# Editing an antibody Fv against a DUF4351 domain-containing protein

The surface covered by this antibody Fv spans short stretches of helix and their connecting loops, mixing acidic side chains, leucines and exposed backbone. It belongs to a DUF4351 domain-containing protein from Actinomycetes. All structures and binding effects here are model predictions, so experiments could give different answers.

Target sequence: MQAGTYEWKSDFALKHIAEGEARGEAKLLLTVLETRGFTIDDDLRERITTCQDHEQLHTWARRATTAESLDEVLS

Starting Fv: VH: QVQLQESGAELMKPGASVKLSCKTSGYTFTDYGIEWLKQRPGHGLEWVGEIRPGIGFIKYNEKFKGRATFTADTSSNMAYMQLSSLTTEDSAIYYCARGDGKQPGSIAYWGQGTSVTVSS VL: DIVMTQSPSSLSVSAGEKVTLSCKSSQSLLLKLTGKNLLAWYQQKPGQAPKLLIYGASTRASGVPDRFTGSGSGTDFTLTISSVQAEDLAVYYCQNYYSLRYTFGAGTKLELK

Predicted structure:
Amino acid sequence: MQAGTYEWKSDFALKHIAEGEARGEAKLLLTVLETRGFTIDDDLRERITTCQDHEQLHTWARRATTAESLDEVLS
Amino acid sequence: QVQLQESGAELMKPGASVKLSCKTSGYTFTDYGIEWLKQRPGHGLEWVGEIRPGIGFIKYNEKFKGRATFTADTSSNMAYMQLSSLTTEDSAIYYCARGDGKQPGSIAYWGQGTSVTVSS
Amino acid sequence: DIVMTQSPSSLSVSAGEKVTLSCKSSQSLLLKLTGKNLLAWYQQKPGQAPKLLIYGASTRASGVPDRFTGSGSGTDFTLTISSVQAEDLAVYYCQNYYSLRYTFGAGTKLELK
């Protein structure tokens, strides 16, 4: 494998892992929100599931355990 | 078609308990919550609480906590509300209702209501 | 709990008139991420269950005539009926679904002269 191909392969794999991790975090967040009694519409569900910001997802997850509104979670 | 059919009118005495039923059809029962609401003449609508049968979630309005009990039977698609220690203040129409999954929290589907009358 | 305040408590108008019903919340109902106001309007005719008219403050539910228009944002909301018809005689309620504890206004009763 040439160096450029090698870098492409490694970069591609890391990107897929990060996307999978964010997707798993978003799925867990949706579960927590629903368990707390929130109802998530399709637009909001899509915004959460396509979020690639791990720090944002973690912030939302922490808030979801105690918030009394979706805006408190997602602000 | 989504339908919620409620039990018939109840005539009750103070101190008794009543159990109201809500038979659902036209959707997957475990995919949605059931809202319970109270309407007294001159007092508008009051949210009693919600049960989500699919995940075992129950939330009561604090005003009714300890007196209202929600249950559900997923084999028959039935939701129930029991209200104990009845007083004349509990005389009302009680609704079971379901939200629209696309407009969560808004209440698109309503039962016809069950009249409960509490008198000596 | 979020307090929902409706005004007026009752209103008497002639057929064909425009009416505006007010609903104010004790705190903002805006979900900032989506830009949606989590407020609904209901119509309740005598002897009937409530019927959803408006959700998201401004979106008409299916089958609701164009004469019903919801507007407002944050804490101040209105329901406008552009040309009142006889079948619009009802009590109108607003509802918060922003918090986990749903609350309703006391209602506005609409009567025709």

Numbering is sequential along each chain. Binder residues are marked HC (heavy chain) or LC (light chain), and unmarked residues belong to the target. Each mutant is compared with the parent sequence, the best design up to that point.

## Mutant 1: HC Phe57→Leu / LC Tyr98→His

The predicted effect is negative, and the parent sequence stays. In the parent, HC Phe57 of CDR-H2 lies against target Thr35, Arg36 and Gly37, while LC Tyr98 of CDR-L3 covers Ser69 and Asp71. Both replacements are smaller, but the mutant cannot be placed reliably on the target, and this pair alone does not show which edit matters.

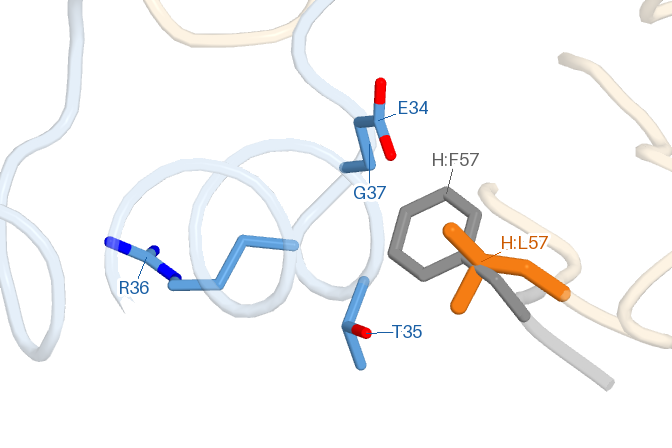
HC Phe57→Leu beside target Glu34 to Gly37, with the old side chain gray, the new one orange and target residues blue. Only one of the repeated predictions is pictured each time, with dashes for its possible hydrogen bonds; the text goes by what most predictions agree on, which may be fewer bonds.

## Mutant 2: HC Phe57→Leu

Predicted affinity increases, and this becomes the parent sequence. HC Leu57 keeps the contact with Thr35 but gives up Arg36 and Gly37. A compact aliphatic group may suit this helix end better than a ring, although the contacts do not explain the gain. The previous loss now points to LC His98, at least alongside this leucine.

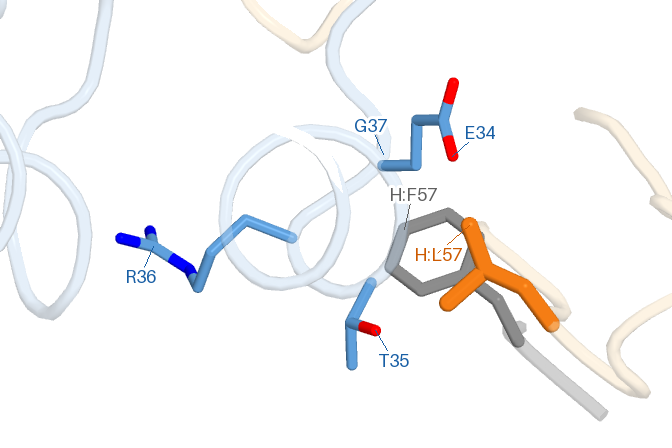
HC Phe57→Leu near target Glu34, Thr35, Arg36 and Gly37.

## Mutant 3: LC Leu31→Gly / LC Lys36→Arg

A large predicted loss follows, and neither edit is kept. In CDR-L1, LC Leu31 rests against Leu70 and Asp71, and LC Lys36 forms salt bridges with Asp41 and Asp43. Glycine removes a hydrophobic side chain and can loosen a loop, while arginine keeps the charge but changes its geometry. With no dependable model of the complex, either could be responsible.

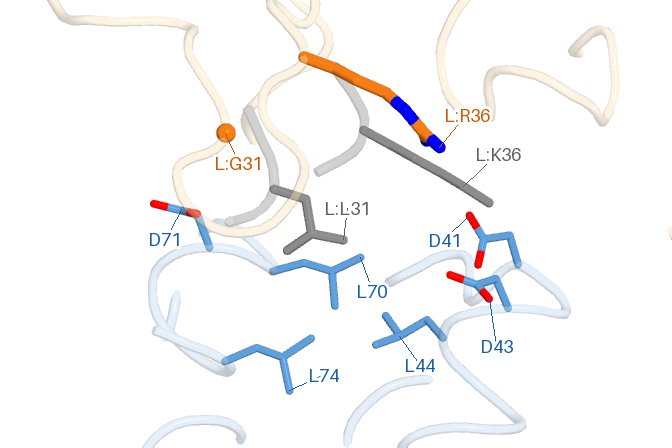
LC Leu31→Gly / LC Lys36→Arg with target Asp41, Asp43, Leu44, Leu70, Asp71 and Leu74.

## Mutant 4: HC Gly105→His / LC Tyr102→Ser

Predicted affinity decreases, so the parent sequence stands. HC Gly105 in CDR-H3 and LC Tyr102 in CDR-L3 only graze Thr39, and the mutant's position is uncertain. Such marginal contacts explain little; these residues may instead help shape the binder's loops.

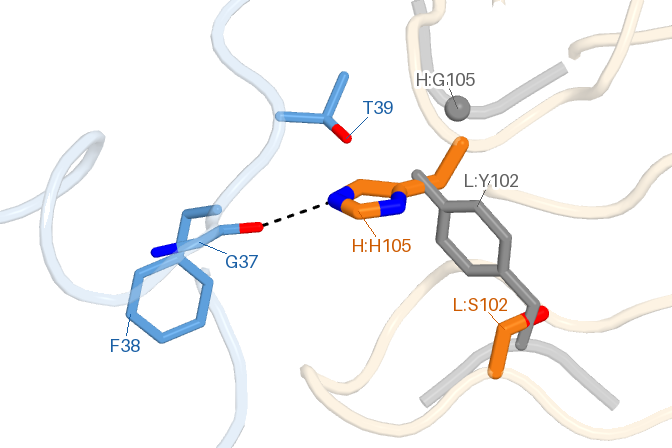
HC Gly105→His / LC Tyr102→Ser near target Gly37, Phe38 and Thr39.

## Mutant 5: LC Lys32→Leu

This edit alone has a strongly negative predicted effect and is dropped. LC Lys32 lies against Asp71, holding it through a salt bridge and a backbone hydrogen bond. Leucine cannot pair with a carboxylate, and no reliable binding mode emerges. The charge pair probably helps anchor CDR-L1.

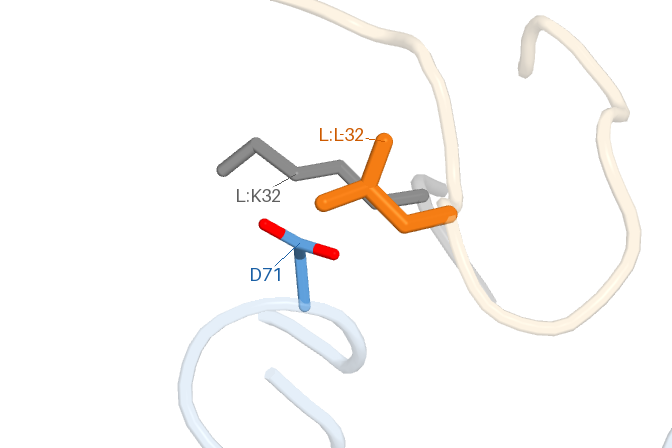
LC Lys32→Leu beside target Asp71.

## Mutant 6: LC Leu31→Phe / LC Thr34→Leu

The pair yields a predicted gain, and both edits carry forward. LC Phe31 retains the leucine's contacts with Leu70 and Asp71 and also reaches Leu44 and Leu74. LC Leu34 stays against Leu44, exchanging the threonine's Arg47 contact for Asp43, while neighbouring LC Leu33 loses touch with Trp60. Fuller coverage of the target's leucines is a plausible cause, though the credit cannot be divided.

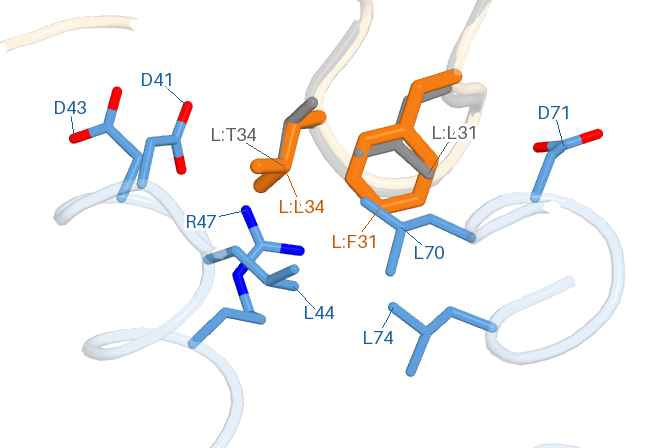
LC Leu31→Phe / LC Thr34→Leu among target Asp41, Asp43, Leu44, Arg47, Leu70, Asp71 and Leu74.

## Mutant 7: HC Arg52→Gly / LC Tyr98→Phe

Predicted affinity decreases sharply, and the parent sequence is retained. HC Arg52 in CDR-H2 hydrogen-bonds to the backbone of Gly37 and Phe38, and the LC Tyr98 hydroxyl can bond to Asp71. Arginine is well suited to gripping exposed carbonyls. The edits remove both polar groups and leave the pose unresolved, so their separate costs are unknown.

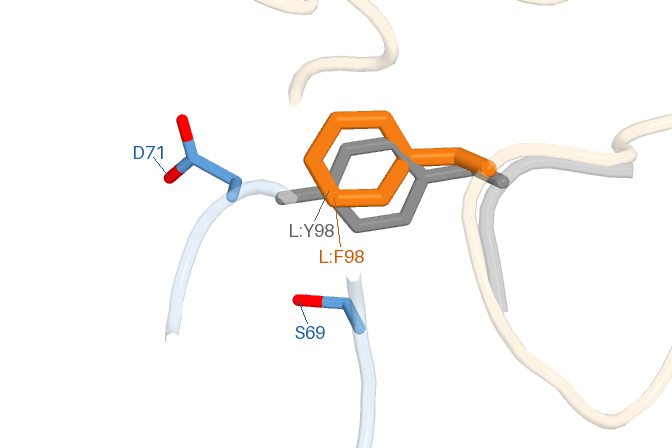
LC Tyr98→Phe near target Ser69 and Asp71.

## Mutant 8: LC Phe31→Tyr / LC Lys32→Leu

The outcome is a large predicted loss, and both edits are discarded. Tyrosine adds a hydroxyl to the ring that sits among Leu44, Leu70 and Leu74, while leucine removes the charge facing Asp71. No trustworthy complex results. Since LC Lys32→Leu was very costly alone, little can be inferred about tyrosine.

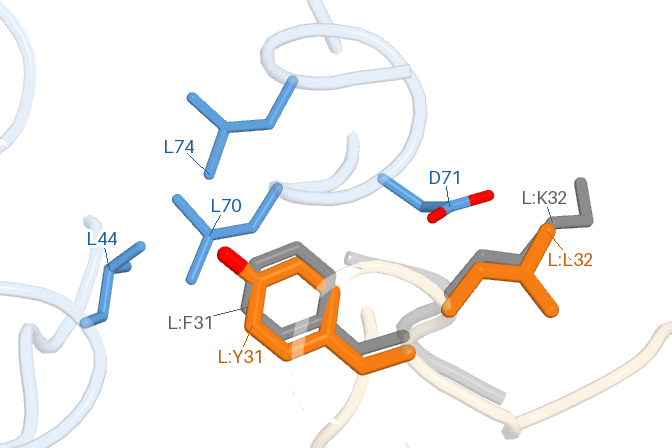
LC Phe31→Tyr / LC Lys32→Leu with target Leu44, Leu70, Asp71 and Leu74.

## Mutant 9: LC Phe31→Trp / LC Leu33→Ala

The parent sequence stays, as the predicted effect is strongly negative. Tryptophan might crowd the leucine patch that LC Phe31 covers, and alanine is probably too short to replace LC Leu33 against Arg47 and Leu74. The mutant's placement is too uncertain to check either idea.

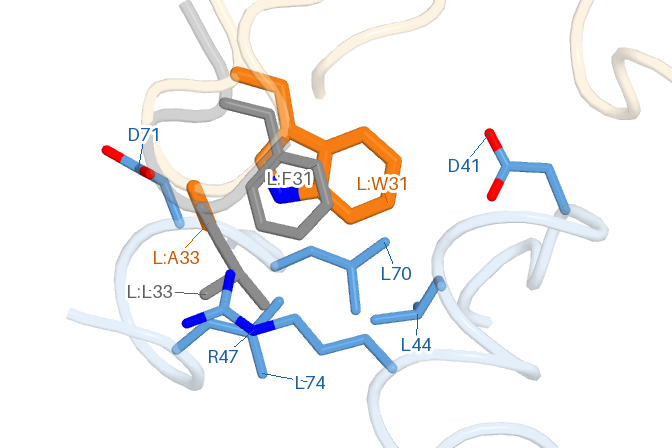
LC Phe31→Trp / LC Leu33→Ala with target Asp41, Leu44, Arg47, Leu70, Asp71 and Leu74.

## Mutant 10: LC Leu33→Trp / LC Tyr102→Arg

Here predicted affinity decreases greatly, and neither edit survives. A bulky indole replaces the leucine beside Arg47 and Leu74, and a charge replaces the ring that skims Thr39. Crowding or disturbed loop support could contribute, but there is no convincing pose to inspect.

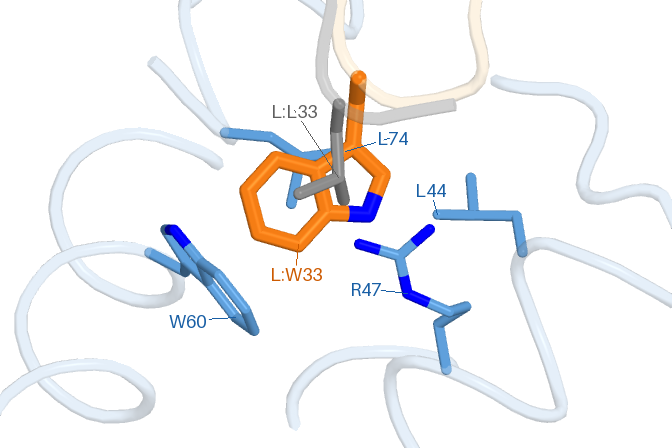
LC Leu33→Trp near target Leu44, Arg47, Trp60 and Leu74.

## Mutant 11: HC Lys59→Arg / LC Ser99→Thr

The predicted effect is positive, making this the parent sequence. HC Arg59 in CDR-H2 still touches Gly37 but lacks the lysine's hydrogen bond to that backbone. LC Thr99 in CDR-L3, like the serine, only brushes Glu68. The contacts do not account for the gain from these conservative edits.

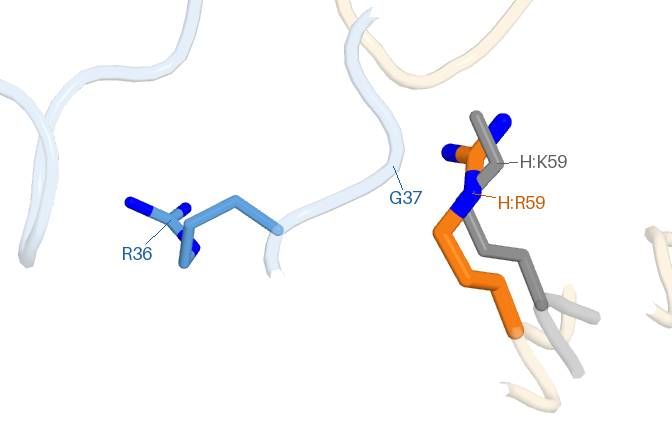
HC Lys59→Arg beside target Arg36 and Gly37.

## Mutant 12: LC Leu33→Tyr / LC Leu100→Arg

These edits bring a large predicted loss and are set aside. LC Tyr33 adds Leu44 and Trp60 to the leucine's contacts, and LC Leu34 reaches Arg47. In CDR-L3, LC Arg100 stays against Arg36, Gly37 and Phe38, gaining a salt bridge with Glu68 and a hydrogen bond to the Arg36 backbone.

However, LC Arg100 puts positive charge near Arg36 and lacks the leucine's backbone-to-backbone bond with Glu68. The salt bridge from LC Lys32 to Asp71 also disappears. Repulsion and lost anchors seem to outweigh the additions.

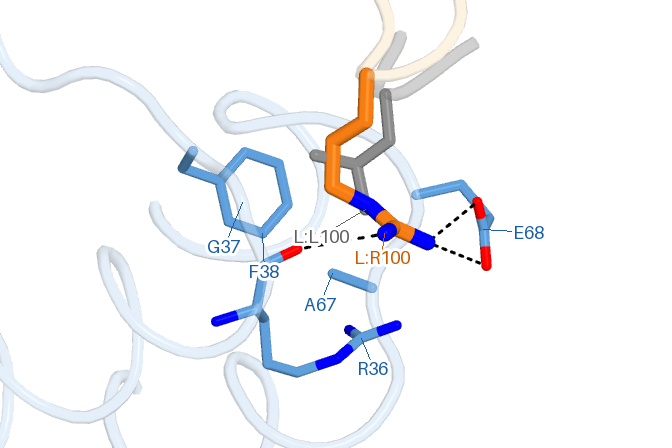
LC Leu100→Arg with target Arg36, Gly37, Phe38, Ala67 and Glu68.

## Mutant 13: HC Gln103→Ser / LC Tyr98→Asn

Predicted affinity increases, and both edits join the parent sequence. In CDR-H3, HC Gln103 hydrogen-bonds to Asp41, whereas serine makes no lasting target contact. LC Asn98 gives up the tyrosine's packing and hydrogen bond at Asp71, only skirting Glu68, Ser69 and Leu70. The contacts leave the gain unexplained, but those interactions appear dispensable in this combination. Given the histidine result, smaller size alone is not a rule for LC position 98.

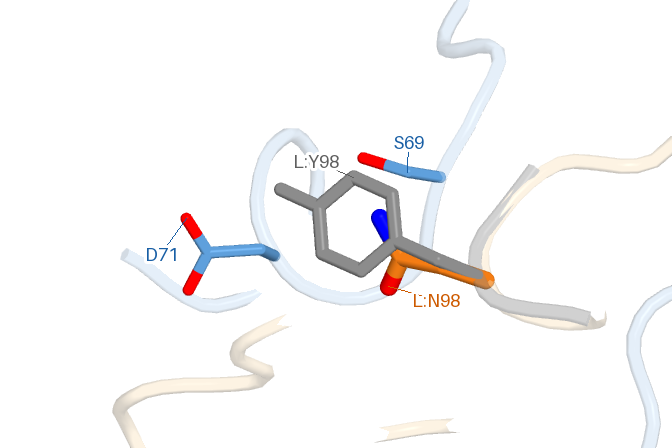
LC Tyr98→Asn near target Ser69 and Asp71.

## Mutant 14: LC Leu34→Met

Predicted affinity is essentially unchanged, so the parent sequence keeps leucine. LC Met34 preserves contact with Asp43 and Leu44 and extends to Arg47, while LC Lys36 no longer nestles against Asp43. Either nonpolar side chain seems adequate here.

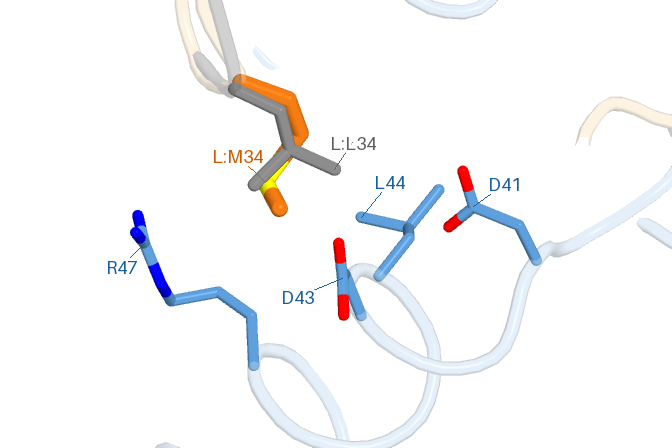
LC Leu34→Met with target Asp41, Asp43, Leu44 and Arg47.

## Mutant 15: HC Gly105→Arg / LC Leu34→Arg

The predicted effect is strongly negative, and the edits are not adopted. HC Arg105 finds no stable target partner. LC Arg34 forms salt bridges with Asp41 and Asp43, but gives up Leu44 and approaches the like charge of Arg47.

Elsewhere, HC Arg52 trades its bond to the Glu34 backbone for one to Thr39, and HC Pro104 loses its Asp41 contact and backbone bond to Thr39. LC Leu33 gains a backbone bond to Asp71, and LC Thr99 settles against Glu68. Repulsion, lost hydrophobic contact and a disturbed CDR-H3 may all contribute.

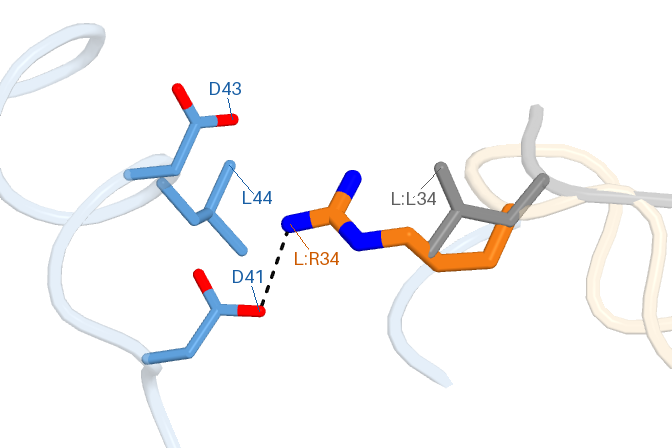
LC Leu34→Arg with target Asp41, Asp43 and Leu44, the old binder laid onto the new pose.

## The resulting design

Mutant 13 is the best overall, with a large predicted gain over the start and a confidently modelled interface. It carries HC Leu57, Arg59 and Ser103, and LC Phe31, Leu34, Asn98 and Thr99.

Final Fv: VH: QVQLQESGAELMKPGASVKLSCKTSGYTFTDYGIEWLKQRPGHGLEWVGEIRPGIGLIRYNEKFKGRATFTADTSSNMAYMQLSSLTTEDSAIYYCARGDGKSPGSIAYWGQGTSVTVSS VL: DIVMTQSPSSLSVSAGEKVTLSCKSSQSLLFKLLGKNLLAWYQQKPGQAPKLLIYGASTRASGVPDRFTGSGSGTDFTLTISSVQAEDLAVYYCQNYNTLRYTFGAGTKLELK

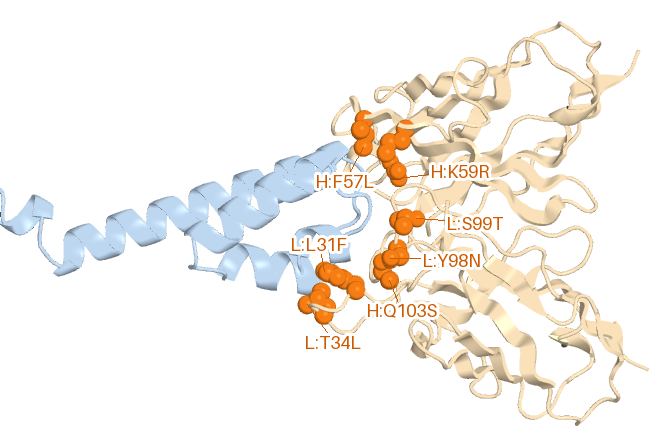
The whole final complex, with the target pale blue, the binder pale orange and side chains that differ from the start as orange spheres.

## What this target wants from a binder

The predictions favor a CDR-L1 that pairs charges around a hydrophobic centre. LC Lys32 facing Asp71 has the clearest support, and LC Lys36 serves Asp41 and Asp43. Between them, LC Phe31, LC Leu33 and leucine or methionine at LC 34 cover the patch formed by Leu44, Leu70 and Leu74.

Along the target's Glu34 to Asp41 stretch, the favored design binds backbone through HC Arg52 and HC Pro104, with compact HC Leu57 at Thr35 and HC Arg59 at Gly37. Neutral LC Leu100 lies beside Phe38 and bonds to the Glu68 backbone.

The predictions argue against replacing LC Lys32 with leucine. More tentatively, because the edits came in pairs, they disfavor positive charge close to Arg36 or Arg47, removing HC Arg52, resizing LC Leu33, and replacing HC Gly105 or LC Tyr102. Extra contacts and salt bridges are not expected to help when existing anchors are lost in exchange.